Q: What chemical problem does this site pose for a nanobody?

A: The target, a bacterial DUF1653 domain-containing protein, presents nonpolar side chains, exposed backbone and charges of both signs close together. A binder has to cover the nonpolar parts while giving partners to the polar groups it buries. Structures and outcomes alike are computed here, with no laboratory measurement behind them.

Q: The target sequence is MLKAGTYQHFKGNLYQVLHLARHSETEEYLVVYHPQANPTDIWVRPLSMFDETITREGKTFKRFTFIE

The starting nanobody, numbered sequentially rather than by an antibody scheme, is QVQLVESGGGLVQAGGSLRLSCAASGRTSSIYDMGWFRQAPGKEREFVAAINLSFGLPYYADSVKGRFTISRDNAKNTVYLQMNSLKPEDTAVYYCAATDNPYKPLRRPSSANYWGQGTQVTVSS

The predicted pose of the binder on its target:
Amino acid sequence: MLKAGTYQHFKGNLYQVLHLARHSETEEYLVVYHPQANPTDIWVRPLSMFDETITREGKTFKRFTFIE
Amino acid sequence: QVQLVESGGGLVQAGGSLRLSCAASGRTSSIYDMGWFRQAPGKEREFVAAINLSFGLPYYADSVKGRFTISRDNAKNTVYLQMNSLKPEDTAVYYCAATDNPYKPLRRPSSANYWGQGTQVTVSS
């Protein structure tokens, strides 16, 4: 279950998840977040893509992992 | 594996208030949104209100916005529907619903994976 807080991208950078929003036309959830280093740089991404599993070089991990 | 139990229905005069409760039991860690649908005789089941359990993000049908308030108590696995300024057209069986799909809001009956038995709300003029 998605929580507000700090997430680590699989490349190592940290992001803050602020909120969950509903897309008014597609009725899917969007994650509202920003890089930890740049709080005014606000992004959205579909929750299904935020929650993705990545496979690289035979290894499997989450695109974003909840830290705190 | 998830059971939903509604309570709080009844008969009330127009302009009055009622509070519905829905308690979830079983594998409650698998549900993401909970909410309410209603069905009047001869009509299809329609969305009323729902809430994302993680963020506490409520959302409403236009017909009830401003009059109804949904809330949650995650410790009790329970959601509440406070219904104010009730109208005769609010008369229906109210069903609690839940979804185990984390990626889409509980906005349509087809999105619900679990249903309660329903509780009757009757608003007299």

Where do they meet?

A: In the binder's CDR2, F55 lies against target L2, K3, A4, H19 and L20. CDR1's D33 hydrogen-bonds to target Y29. In CDR3, Y103 reaches the target's helical L47, S48 and D51, while R108 pairs with target E27. This design is the first reference, and each step modifies the current one.

Q: What do the binder substitutions N52L, F55W and Y59I do?

A: Predicted affinity is essentially unchanged, so the reference stays. L52 and I59 keep their predecessors' contacts with target Y29 and R22. W55 gains a hydrogen bond to the target's L2 backbone, but binder S54 loses its own, possibly an even trade.

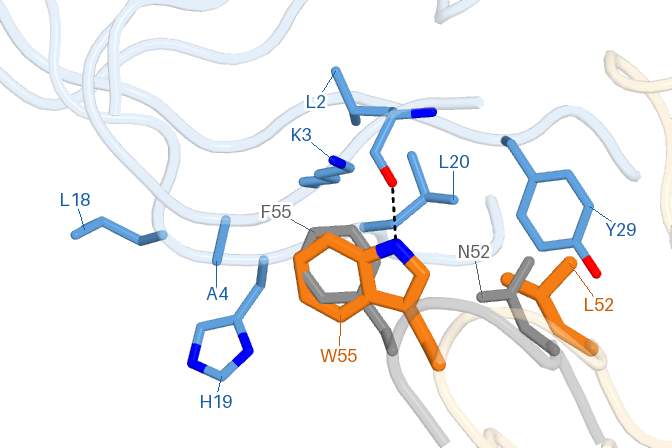
F55W and N52L near target L2, H19, L20 and Y29, with old side chains gray, new ones orange and target residues blue. Only one of the repeated predictions is pictured each time, with dashes for its possible hydrogen bonds; only those that persist from model to model count as bonds in the text.

Q: What about S54T with Y103F?

A: The pair is expected to hurt badly, and no reliable pose emerges. In the reference, S54 bonds to the target's L2 backbone and Y103 to target D51. Phenylalanine lacks tyrosine's hydroxyl, a plausible cost, though threonine's extra methyl could also matter.

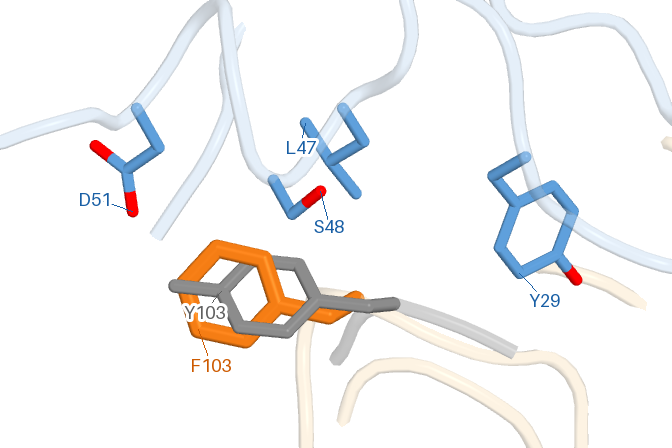
Y103F beside target Y29, L47, S48 and D51.

Q: And S29D, K104R and P105Q?

A: Predicted affinity is higher, and this becomes the reference. K104 only grazed the target, whereas R104 hydrogen-bonds to its T26 backbone. P105 simply rested on the surface; Q105 bonds to target R22 and the backbones of H23 and E28. Unlike proline, it also has a backbone NH, and it forms a main-chain bond with target E27. These bonds probably outweigh the one binder S54 loses. Binder position 29, in CDR1, makes no lasting contact either way.

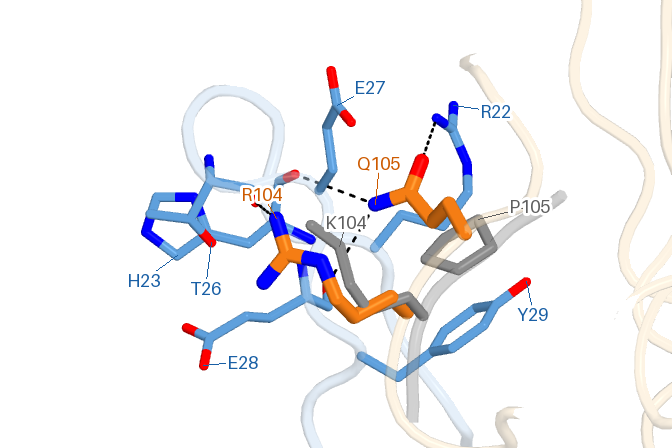
P105Q and K104R among target R22, H23, T26, E27 and E28.

Q: How do R104K and Q105A fare?

A: They lower predicted affinity. K104 touches target E27 but loses the T26 bond. A105 keeps the main-chain bond to E27 and gives up those to R22, H23 and E28, suggesting that replacing proline is only part of the benefit.

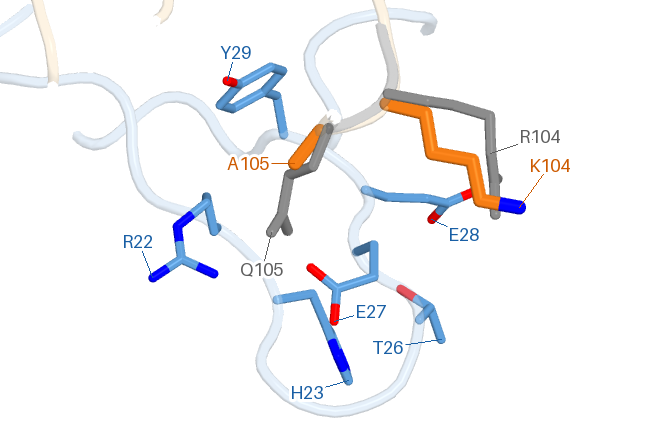
Q105A and R104K near target R22, H23, T26 and E27.

Q: What happens with F55W and D100R?

A: These are expected to help, and both enter the reference. Tryptophan's larger ring extends phenylalanine's contacts to target V17 and L18, and it hydrogen-bonds to the L2 backbone. CDR3 position 100 has no steady contact before or after. W55 is the visible gain, but it appeared in a neutral combination earlier, so context or the charge change may contribute.

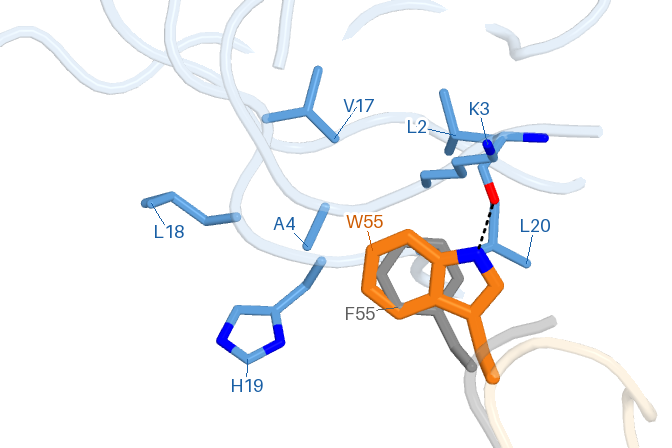
F55W against target L2, V17, L18, H19 and L20.

Q: What about P58D and S111E?

A: Predicted affinity rises, making this the reference. Position 58 in CDR2 only brushes target R22 in either form, and 111 in CDR3 has no stable contact, so their own contacts do not explain it. Elsewhere, binder R104 gains a salt bridge with target E27, while Q105 loses its E28 bond.

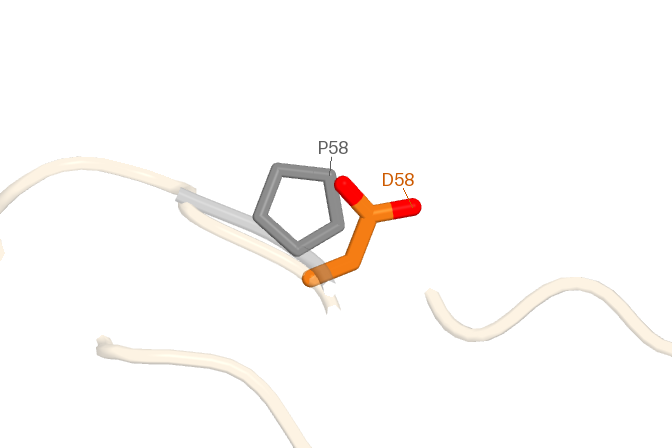
P58D, with no target residue close enough to be drawn.

Q: What follows from W55F and Q105A?

A: The result is lower predicted affinity. F55 loses target L18 and the L2 hydrogen bond, and A105 loses the bonds to target R22 and H23. Binder R104 and R108 also lose their salt bridges to E27. Either smaller side chain could be responsible.

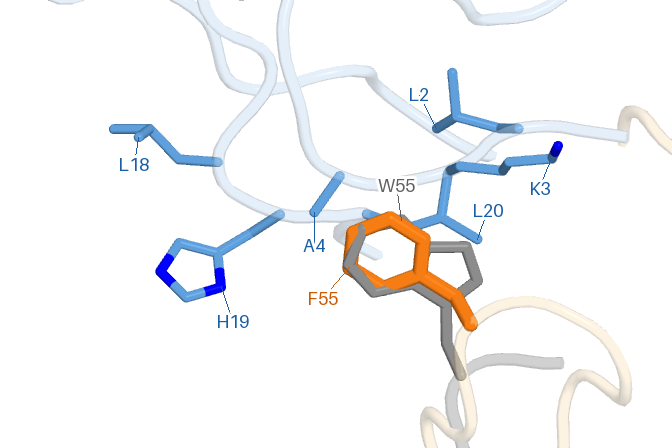
W55F near target L2, L18, H19 and L20.

Q: And N52E with Q105D?

A: Predicted affinity falls sharply, with no dependable pose. N52 rested on target Y29, and Q105 bonded to R22 and H23. Aspartate is shorter than glutamine, lacks its side-chain donor and would bring negative charge near target E27, which may explain part of the loss.

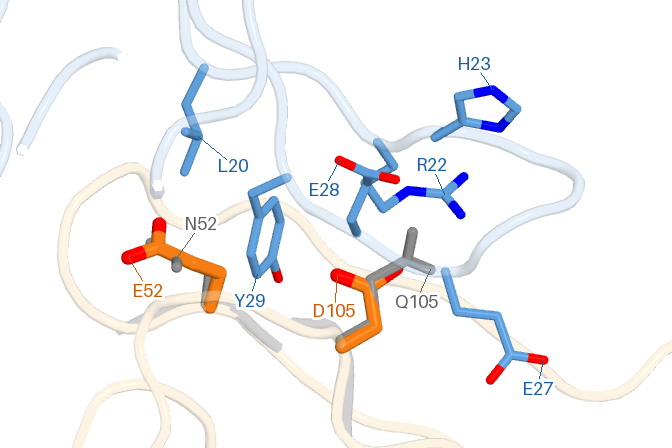
Q105D and N52E, laid onto the earlier design's pose, near target R22, H23, E27 and Y29.

Q: How about D58R, P102R and Y103E?

A: Together they are expected to hurt greatly, and the binder cannot be placed with confidence. D58 and P102 made only glancing contacts, but Y103 covered target L47 and bonded to D51. Glutamate would remove the ring and face a like charge, although the new arginines may share the blame.

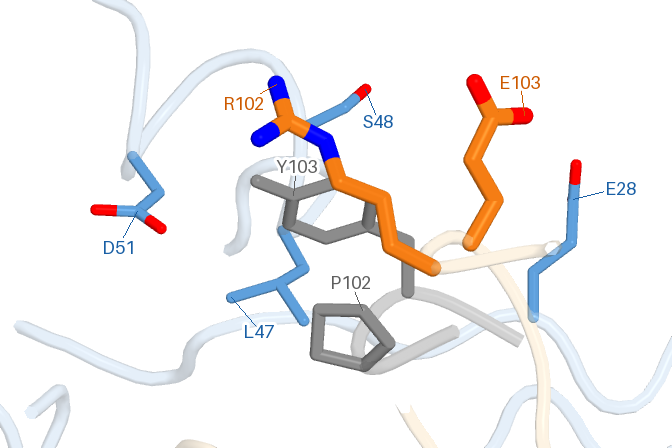
Y103E and P102R near target E28, L47, S48 and D51.

Q: What do L57W and Y103K give?

A: They give much lower predicted affinity and no trustworthy pose. Lysine could in principle pair with target D51, but would replace Y103's flat ring poorly against L47. In CDR2, L57 sat on target L20, where tryptophan may be too bulky.

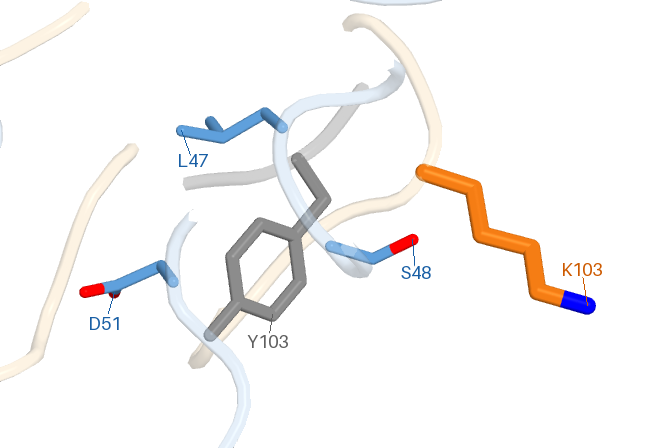
Y103K beside target L47, S48 and D51.

Q: What about D33G, Y59W and R104V?

A: A large drop in affinity is predicted. G33 abandons target Y29, W59 moves from target R22 to Y29, and V104 loses both the T26 bond and the E27 salt bridge. Binder Y103 and Q105 also lose hydrogen bonds, suggesting a disturbance that spreads along CDR3.

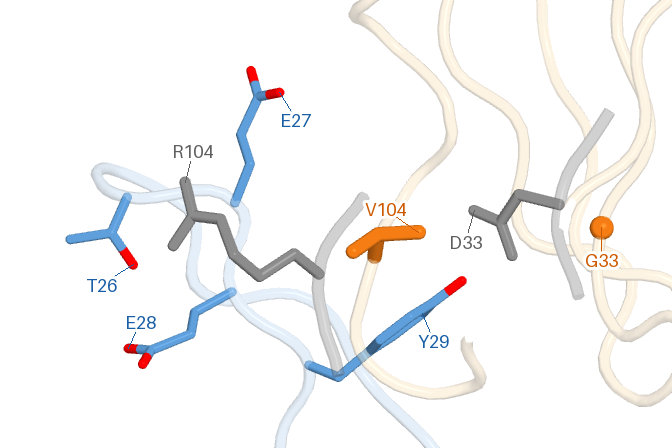
R104V and D33G near target T26, E27, E28 and Y29.

Q: And P102A, Y103F and Q105V?

A: This set is expected to hurt substantially. A102 remains as peripheral as proline. F103 still lies on target L47 and S48 but loses D51, while V105 keeps its packing but loses the bonds to R22 and H23. Both retain their main-chain bonds, so the missing polar side-chain groups are the likely cost, along with binder R104's and R108's lost salt bridges.

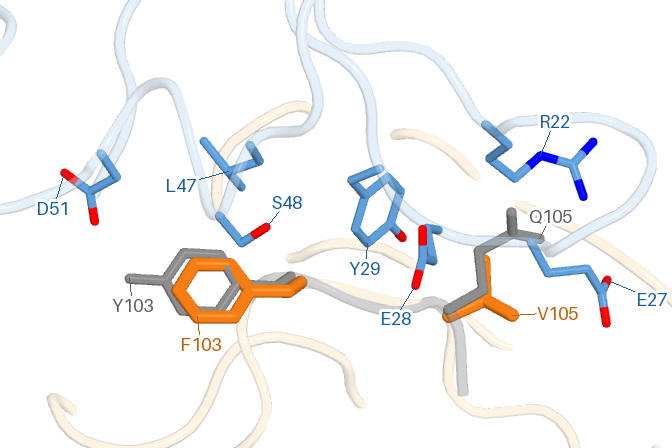
Q105V and Y103F near target R22, E27, Y29, L47 and D51.

Q: How do N52S, L57V and R104F compare?

A: Predicted affinity is far lower. The smaller S52 and V57 hardly reach target Y29 and L20, which their predecessors packed against. F104 rests on target T26 and E28, but cannot supply arginine's hydrogen bond or charge. All three changes could contribute.

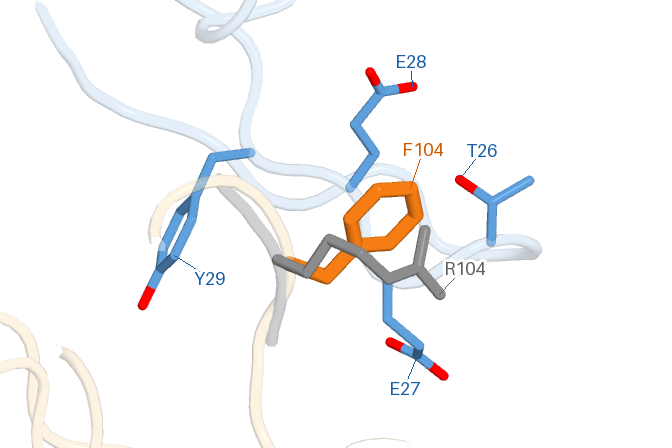
R104F near target T26, E27, E28 and Y29.

Q: What about N52Y and P102L?

A: These are expected to hurt. Y52 keeps target Y29 and adds L20, L102 stays marginal while now brushing D51, and binder R104 loses its packing on E27. The contacts offer no clear explanation, though losing proline's rigidity might matter.

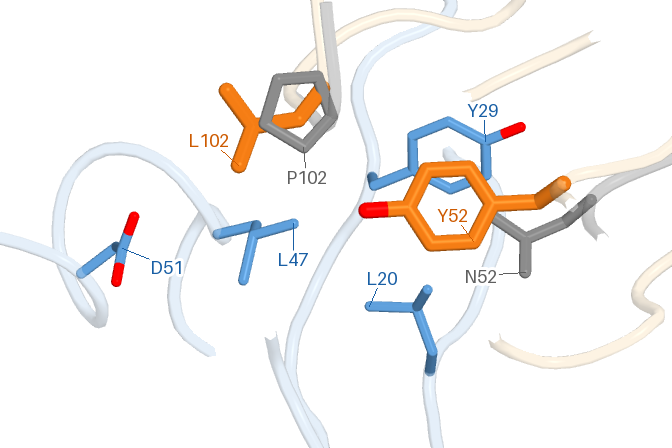
N52Y and P102L near target L20, Y29, L47 and D51.

Q: What do W55Y and R104V do?

A: They reduce predicted affinity greatly. Y55 bonds to the target's L2 and A4 backbones, but its packing shrinks to H19 and L20. V104 touches target E28 in place of arginine's links to T26 and E27. The added hydrogen bond apparently cannot offset these losses.

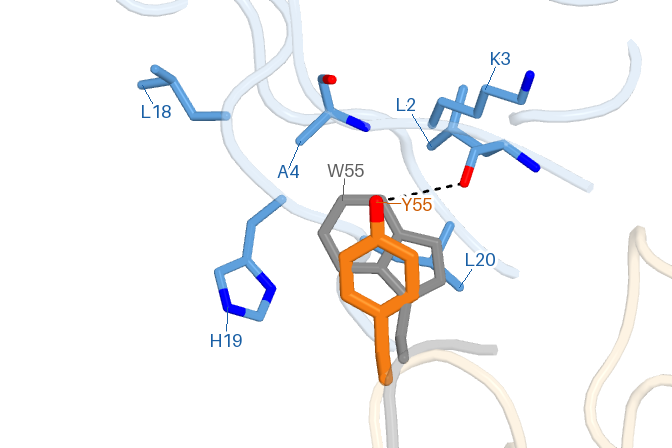
W55Y beside target L2, A4, H19 and L20.

Q: And W55K, L57M and P102M?

A: Much lower affinity is predicted, and no convincing pose is found. Lysine would replace W55's broad ring with a flexible, charged chain near target K3, a likely mismatch. The methionines replace L57's contact with target L20 and P102's light touch, and their share is unknown.

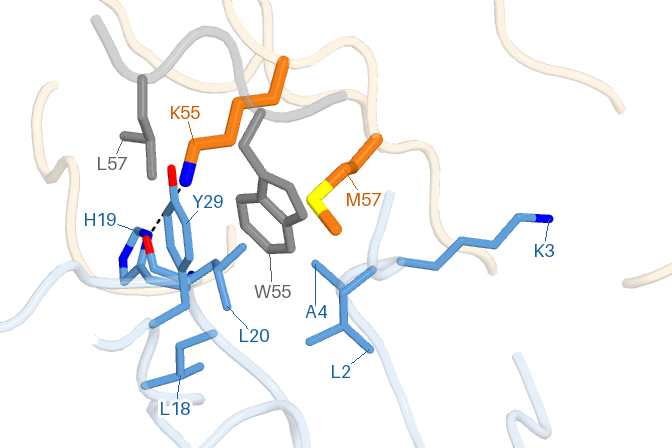
W55K and L57M near target L2, K3, H19 and L20.

Q: What about W55F with R104K?

A: Predicted affinity is lower, despite the conservative chemistry. F55 loses target L18 and the L2 bond, and binder L57 slips off L20. K104 touches target E27 and E28 without arginine's salt bridge or T26 bond, suggesting that positive charge alone is insufficient here.

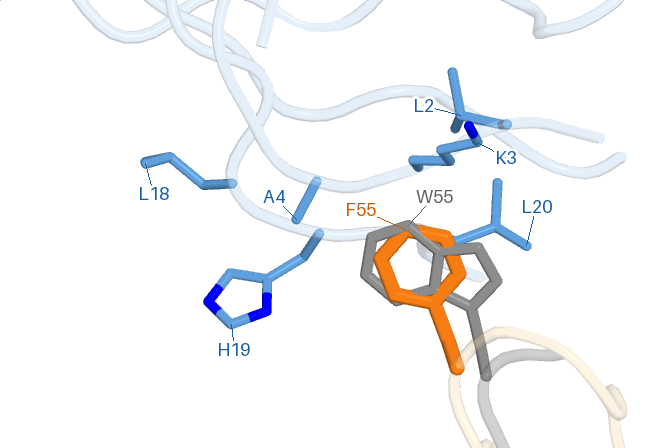
W55F against target L2, K3, A4, H19 and L20.

Q: Which design is best overall?

A: The reference from the sixth step, carrying S29D, F55W, P58D, D100R, K104R, P105Q and S111E. Its modelled interface is confident, and its predicted affinity is much higher than the start's. Its sequence is QVQLVESGGGLVQAGGSLRLSCAASGRTDSIYDMGWFRQAPGKEREFVAAINLSWGLDYYADSVKGRFTISRDNAKNTVYLQMNSLKPEDTAVYYCAATRNPYRQLRRPSEANYWGQGTQVTVSS

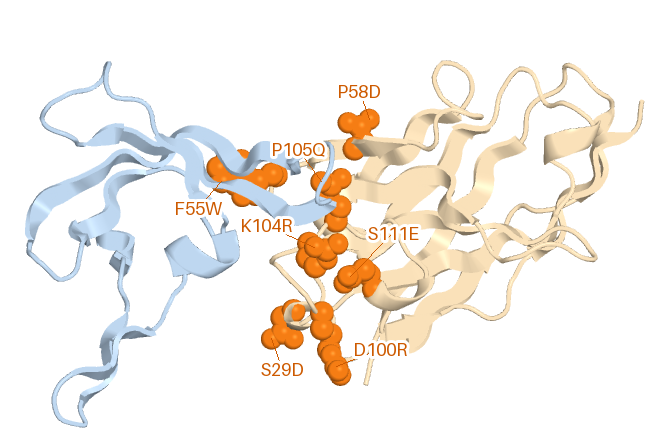
The final complex, target pale blue and binder pale orange, with side chains that differ from the start as orange spheres.

Q: What does this target want from a binder?

A: The predictions favor a broad aromatic with a hydrogen-bond donor at binder 55, tryptophan, spanning target L2 to A4 and L18 to L20. In CDR3 they favor tyrosine at 103 for target L47 and D51, arginine at 104 for the T26 backbone and E27, and glutamine at 105 for R22 and the nearby backbone. Supporting these, binder D33 and N52 meet target Y29, L57 meets L20, Y59 meets R22, and R108 pairs with E27.

They disfavor a smaller ring or lysine at 55, a charge or missing hydroxyl at 103, lysine or nonpolar residues at 104, and shorter side chains at 105. Because substitutions always come in groups, each preference is an inference from recurring patterns.